The starting design was a 70-residue minibinder, built from three helices and a short strand, modelled against a tail assembly chaperone (possibly just one domain of it). All structures and binding effects here are computed, not measured, and may be mistaken.

Target: MDLGLLTTRGINKLTKNKKNLTEEERKAQKEKQYLNKVVTRGEVATLVNGAMQSLVEGQNTLWEQQRLLYIQIQCVIELLKEKDIITDEQLEEMAKKVIKDTAGVAEELLSSVEEATKNKSE

Starting design: VSVDDRPIVTVRQLDRAMRVIGEFGAKLLIINLYYAPGSPEALELMREAYREMMETPEMQEVLEALRKHQ

This is the structural model for those sequences.
């Protein structure tokens, strides 16, 4: 016989449910109050310019790392070609397959980002 | 009172602009993963993403507030 409502576990479950409902209401009220607070010009400038600067610096760093990776991959490819392990024809055939297999992924991801941002802004 | 201490927008308005900036950042990452670094295609997509971000009402509202209170 399950006496869940009369046990410590049962009492805690009921209390947890009431706390969760109250907690949701408190979170909603606190969020509304926070969103209505004002932000100074200095704070806005710091956050917006800081975010944009971080994106630019990250972009430059990422491109440098990608360039270095490209060089390393080309060195490996040339070593494999010197050892007759791979040919240009094999590389070209594999590249066509990979390009085909990844077609549209970037566009799908970009669309997913736009949709997520749009829905959350509403 | 300093110009930098003037209230110009709400947290809601700033949050919306920051989310648009985040979208731009996410698009940059995706472009970097799937396009050749520095390629004309990558640069065009990045320029388009930047323009789309800057043209949003969310960004324009905040930028206008910054300019107005210079």
């Amino acid at each position: 016989m399950d006496l869940g409502l009369l046990t410590t576990r049962g009492i805690n479950k009921l209390t947890k449910n009431k706390k969760n409902l109250t907690e949701e209401e408190r979170k909603a009220q606190k969020e509304k109050q926070y969103l209505n607070k004002v932000v100074t010009r200095g704070e806005v400038a710091t956050l917006v310019n800081g975010a944009m600067q971080s994106l630019v610096e990250g972009q430059n760093t990422l491109w440098e790392q990608q360039r270095l990776l490209y060089i390393q991959i080309q060195c490996v490819i040339e070593l494999l070609k010197e050892k007759d392990i791979i040919t240009d024809e094999q590389l070209e055939e594999m590249a066509k397959k990979v390009i085909k297999d990844t077609a549209g992924v970037a566009e799908e991801l970009l669309s997913s980002v736009e949709e997520a941002t749009k829905n959350k802004s509403e | 009172v300093s110009v930098d201490d003037r209230p110009i927008v709400t947290v809601r308005q700033l949050d919306r602009a920051m989310r648009v900036i985040g979208e731009f950042g996410a698009k940059l990452l995706i472009i970097n993963l799937y396009y050749a670094p520095g390629s004309p295609e990558a640069l065009e997509l990045m320029r388009e993403a930047y323009r789309e971000m800057m043209e949003t009402p969310e960004m324009q509202e905040v930028l206008e507030a910054l300019r107005k209170h210079q």

The binder's N-terminal loop ran along target T40, R41 and G42, and its strand paired with the target's at V39. Binder helix 1 began beside target L35, passed L47, V48 and M52, and continued along the target helix carrying L109, L110, V113 and E114. Helix 2 lay against target M52, Q59 and W63, while helix 3 returned to target R41, V44 and A45. Each trial was built on, and compared with, the best design so far, called the reference.

## Trial 1: D5N/V11I/Y50M

D5N/V11I/Y50M was predicted to be very harmful. Binder position 5, in the N-terminal loop, still only grazed target T40, and I11 in helix 1 kept valine's contacts with target Y34, L35, K37 and V39. In helix 2, Y50 had packed against target M52, which methionine hardly reached. Losing that aromatic surface may have mattered, though binder D4 also slipped off target G42.

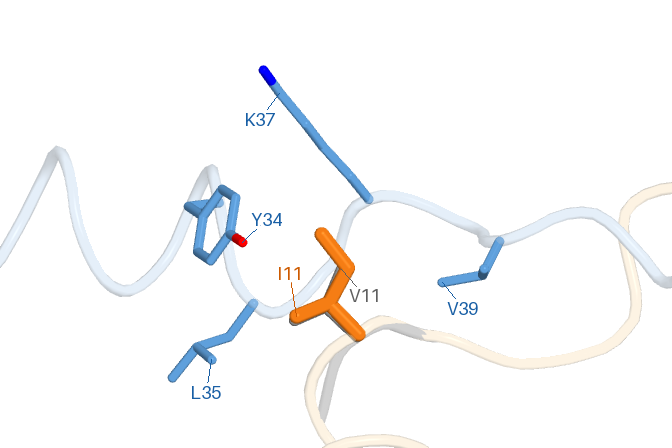
V11I beside target Y34, L35, K37 and V39, with the old side chain gray, the new one orange and target residues blue. The close-ups each come from a single predicted structure, whose polar contacts are dashed; the text follows the consensus of the predictions, so the two can differ.

## Trial 2: P7I/I30Q/M53F

The prediction for P7I/I30Q/M53F was very harmful, with no reliable placement of the binder. In the reference, loop residue P7 rested on target V38, I30 in helix 1 on target L109, L110 and V113, and M53 in helix 2 on target M52. A polar glutamine facing that hydrophobic patch is a plausible culprit, but the other substitutions could have contributed.

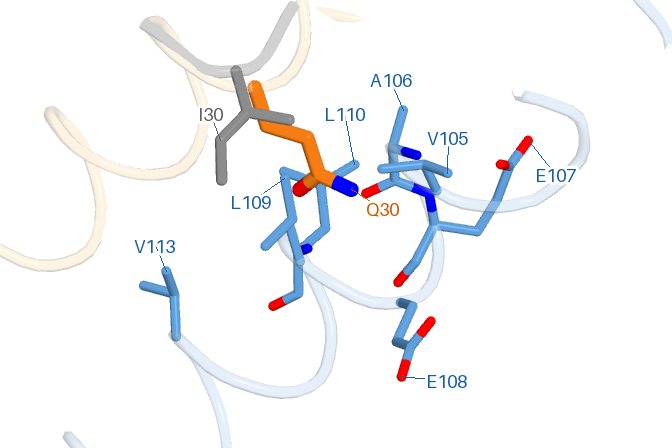
I30Q laid onto the earlier design's pose, near target A106, L109, L110 and V113.

## Trial 3: R12Q/L14F/E23L

R12Q/L14F/E23L, all in helix 1, was predicted to be severely harmful. Binder Q12 held on to target L35 but lacked arginine's hydrogen bond to target N36. F14 lay against target V44 and L47 instead of V39, while binder M18 and I21 lost target V48 and M52, respectively, suggesting that the ring disturbed nearby packing. L23 removed a like-charge pairing with target E114 and packed on V113 and T117, without rescuing the combination.

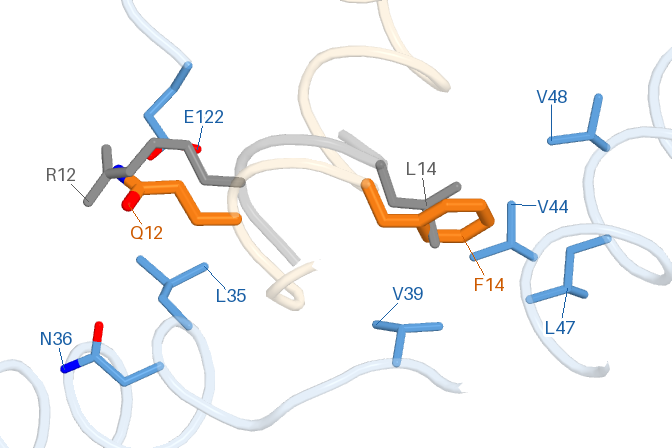
L14F and R12Q with target L35, N36, V39, V44 and L47.

## Trial 4: V9Y/R12Y/A26I

V9Y/R12Y/A26I came out as very harmful in the prediction. In the binder's strand, Y9 kept its backbone pairing with target V39 and reached V44. In helix 1, Y12 retained target L35 but not N36, and I26 touched target V113 as alanine had. Although packing was gained, binder D4 lost its hold on target T40 and R41, and binder R6 came near the equally positive R41. The added bulk may have displaced the loop.

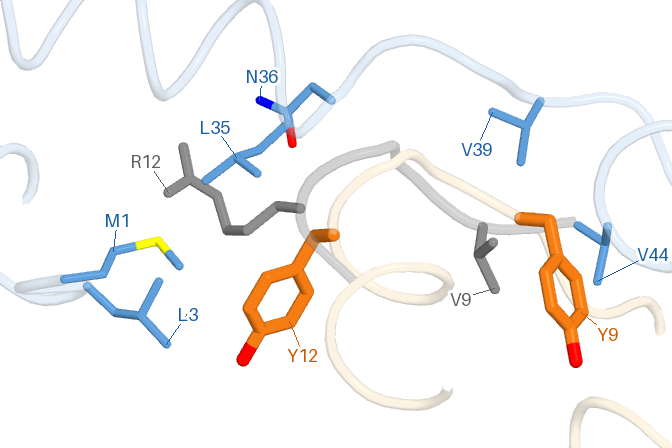
V9Y and R12Y with target L35, N36, V39 and V44.

## Trial 5: S2N

S2N was predicted to be harmless, with no real gain. Neither small polar side chain made a lasting target contact from the binder's N-terminal loop, and the starting design remained the reference.

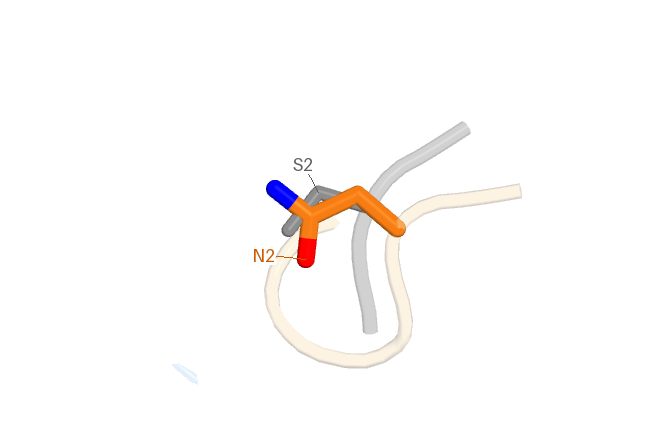
S2N, with no target residue close enough to be drawn.

## Trial 6: V20K/E23T/G38K

V20K/E23T/G38K was predicted to be helpful and became the reference. In helix 1, binder E23 had sat against the likewise negative target E114; threonine removed that pairing and packed on target V113. K20 brushed target T117, where valine had no lasting contact. In the loop after helix 1, K38 packed on target W63, which glycine had only grazed, while binder P37 lost it.

Relief of repulsion is an attractive explanation, but no substitution was isolated, and E23L had also removed the charge in a losing combination.

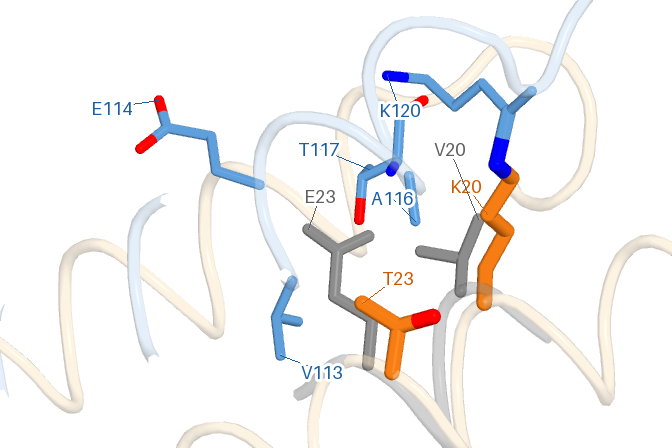
E23T and V20K with target V113, E114 and T117.

## Trial 7: V3P

On its own, V3P was predicted to be helpful, and it was carried forward. Valine and proline both only skimmed target R41, so contacts do not explain the gain. Proline restricts the backbone and may have steadied the binder's N-terminal loop.

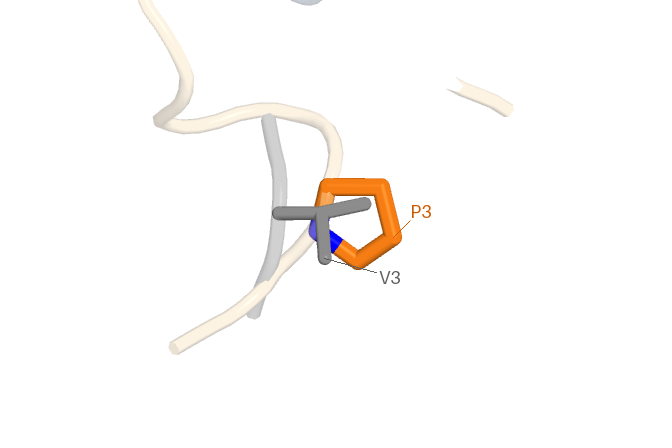
V3P, with no target residue near enough to be shown.

## Trial 8: L66K

The prediction rated L66K harmless but no improvement, so leucine stayed. In binder helix 3, lysine kept the backbone hydrogen bond to target R41 and the contact with A45, trading packing on V44 for packing on R41. Its long hydrocarbon stem could probably stand in for leucine.

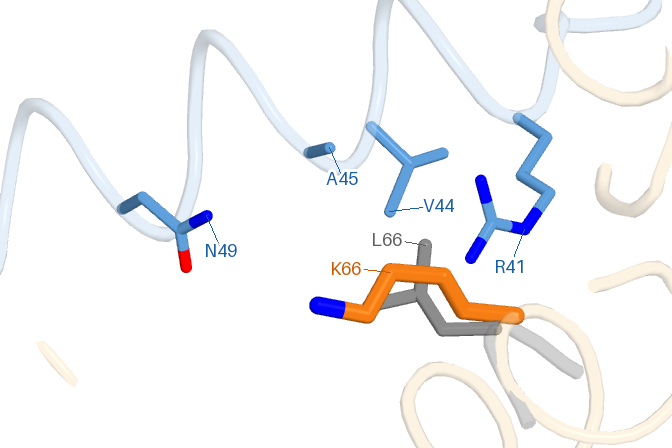
L66K with target R41, V44 and A45.

## Trial 9: H69N

H69N was predicted to be neutral and was not adopted. Near the end of binder helix 3, both residues hydrogen-bonded to target R41 through the backbone, which would explain why the side chain mattered little.

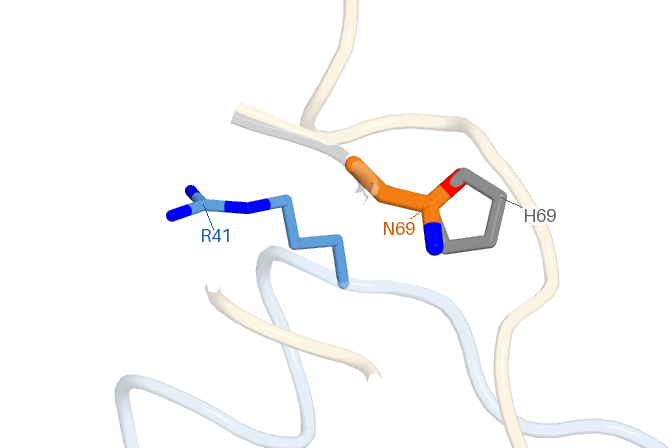
H69N beside target R41.

## Trial 10: D4N

For D4N the predicted effect was harmless, leaving the reference unchanged. The binder loop's salt bridge to target R41 became a hydrogen bond, and its backbone bonds with target T40 and G42 survived. Farther off, binder K20 and K27 lost packing on target T117 and V113, respectively. The loop's geometry apparently mattered more than this charge.

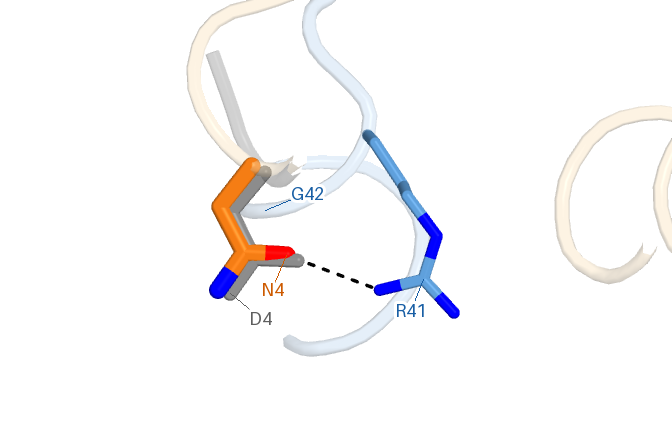
D4N with target R41 and G42.

## Trial 11: P7Y/E58F/L66I

P7Y/E58F/L66I was predicted to be highly harmful. In the binder's loop, Y7 gave up proline's packing on target V38, and D4 lost its bonds with target T40 and G42, though it gained a backbone bond to R41. In helix 3, F58 lost a faint contact with target S121, while I66 added target V48 but lost the backbone bond to R41. The harmless substitutions at positions 4 and 66 had preserved these backbone bonds, so their loss is a reasonable suspect.

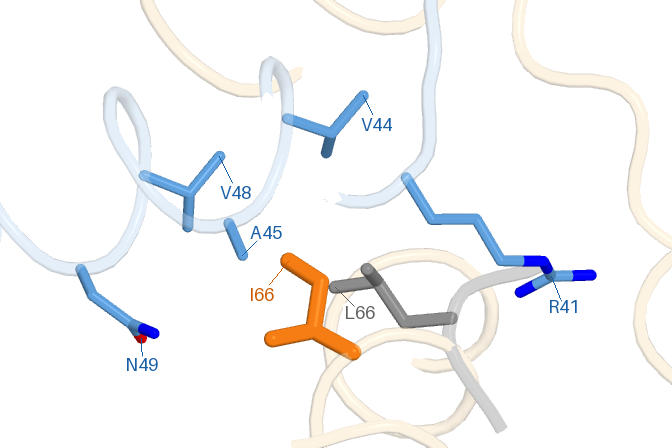
L66I with target R41, V44, A45 and V48.

## Trial 12: D5N/I30V/M53K

With D5N/I30V/M53K, the predicted effect was very harmful, and no dependable binding mode emerged. Binder D5 had only grazed target T40, but I30 had covered target A106, L109 and L110, and M53 had packed on target M52. Shortening the isoleucine and putting a charge in place of the methionine could each have weakened hydrophobic packing.

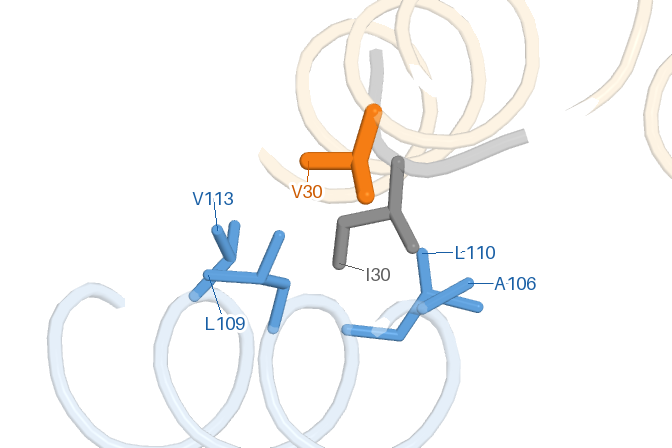
I30V with target A106, L109, L110 and V113.

## Trial 13: R19D/I31V/Y34I

R19D/I31V/Y34I, along helix 1, was predicted to be harmful. Binder D19 formed a salt bridge with target K120, which arginine had scarcely touched, while V31 lost a marginal contact with target L110. Binder Y34 had spanned target V105, A106 and L109, whereas isoleucine reached only A106, and neighbouring binder Y35 lost its hydrogen bond to target E107. Reduced coverage of this helix probably outweighed the new charge pair.

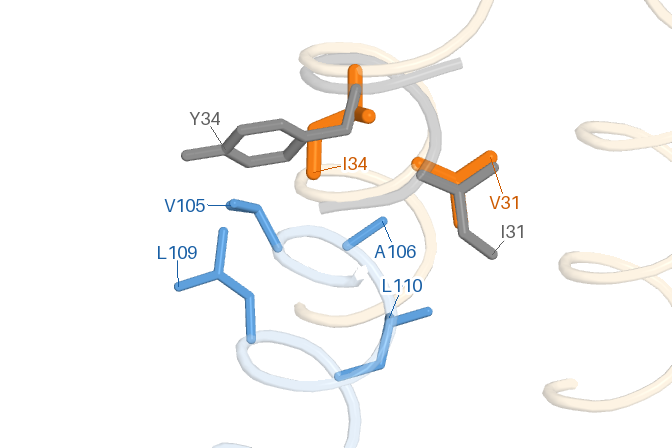
Y34I and I31V with target V105, A106, L109 and L110.

## Trial 14: K20H

K20H proved harmless in the prediction, without displacing the reference. Histidine in binder helix 1 touched target T117 more lightly than lysine had, while binder R19 gained packing on target K120 and binder K27 lost target V113. Lysine itself seemed dispensable here.

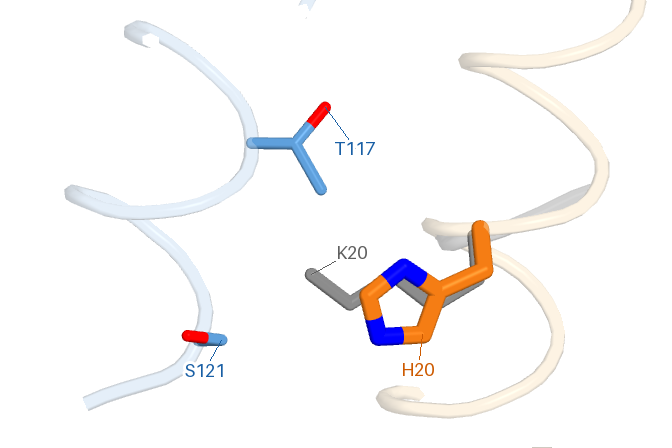
K20H with target T117 and S121.

## Trial 15: R12M/K27Y/I31R

The predicted effect of R12M/K27Y/I31R was strongly harmful, and the binder's position became uncertain. In helix 1 of the reference, R12 packed on target L35, K27 lay over target L110 and V113 with a salt bridge to E114, and I31 grazed L110. Tyrosine cannot make that salt bridge, and R31 brought a charge near a hydrophobic surface; either might have contributed.

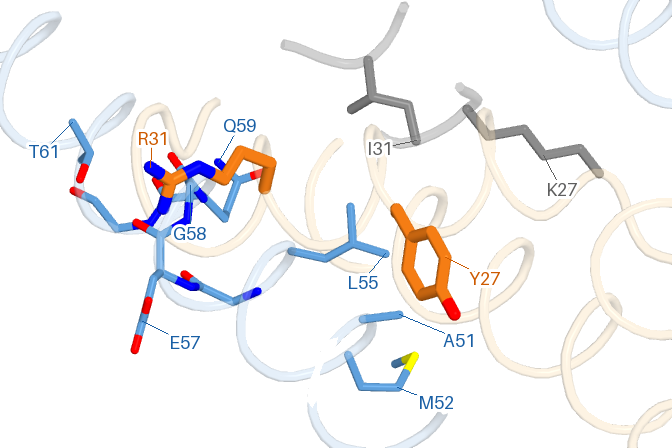
K27Y and I31R laid onto the earlier design's pose, with target residues including M52, L55 and Q59.

## Trial 16: D15R/K20R/Q70A

D15R/K20R/Q70A was predicted to be helpful and became the new reference. In helix 1, binder D15 had made no lasting contact, but arginine formed a salt bridge with target E31 and packed on L35. R20 kept lysine's contact with target T117 and added a salt bridge to E114. At the binder's C-terminus, A70 lost most of glutamine's contact with target R41. Arginine's reach toward the glutamates likely helped, although the substitutions were not tested separately.

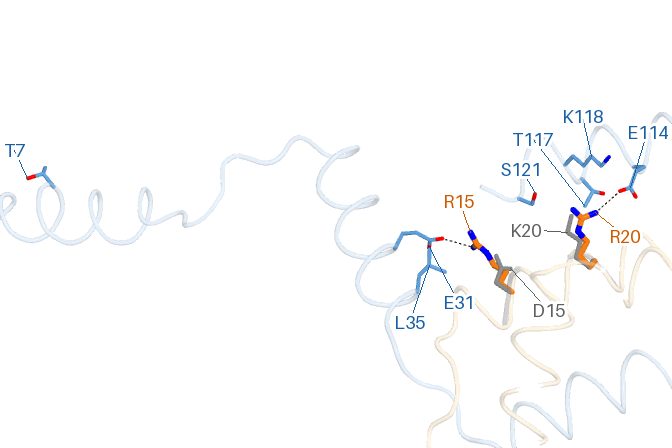
K20R and D15R with target E31, L35, E114 and T117.

## Trial 17: I21F/L28Q/I30F

I21F/L28Q/I30F was predicted to be very harmful, yielding no trustworthy complex. In helix 1, binder I21 had nestled against target V48, A51 and M52, I30 had packed on target A106, L109 and L110, and L28 had lightly touched target Q59. Rigid rings may have been too large for the isoleucine sites, and glutamine also made position 28 polar.

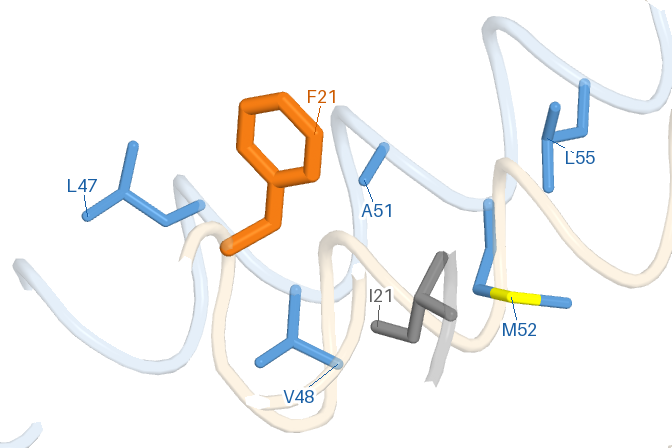
I21F laid onto the earlier design's pose, with target L47, V48, A51, M52 and L55.

## Trial 18: L14A/K27R/E58R

For L14A/K27R/E58R the prediction was severely harmful, with no convincing docked arrangement. In helix 1, binder L14 had packed on target V39, and K27 had contacted target L110 and E114; E58 in helix 3 had only brushed target S121. Since arginine preserves lysine's charge, a gap left by alanine is the more obvious suspect, though unproven.

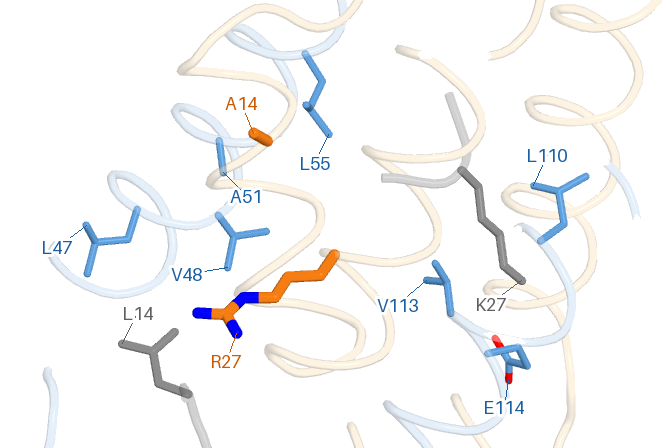
K27R and L14A laid onto the earlier design's pose, with target L47, V48, L110, V113 and E114.

## The best design and what the target wants

The best design came from trial 16 and carried V3P/D15R/V20R/E23T/G38K/Q70A relative to the start. It was predicted to bind far better than the starting design, with a confidently modelled interface.

Final design: VSPDDRPIVTVRQLRRAMRRIGTFGAKLLIINLYYAPKSPEALELMREAYREMMETPEMQEVLEALRKHA

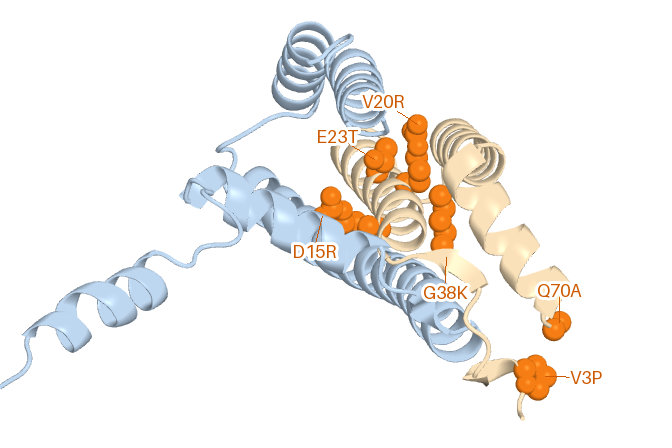
The whole final complex, with the target pale blue, the binder pale orange and side chains that differ from the start as orange spheres.

The predictions favored keeping the backbone hydrogen bonds that ran from binder positions 4 through 12 to target L35, K37 and V39 through G42. Proline helped at binder position 3, and either aspartate or asparagine served at position 4. Binder positions 2, 66 and 69 each tolerated a polar replacement.

They also favored the original hydrophobic side chains: binder L14 on target V39, M18 and I21 around target V48, and F24, Y50 and M53 on target M52. On the other side, binder I30 and the broad ring of Y34 covered the target helix from V105 to L110, while binder L43, M46 and K38 lay against target W63.

Around that packing, the predictions favored long, positive side chains facing the target's glutamates, with binder R15 toward E31 and binder R20 and K27 toward E114, plus a small, neutral threonine at position 23. Things to avoid appeared to be extra bulk beside the strand pairing, an acid at position 23, and changes of size or polarity at binder positions 14, 21, 30, 34, 50 and 53. Those warnings came from combined substitutions, so they are less certain for any one position.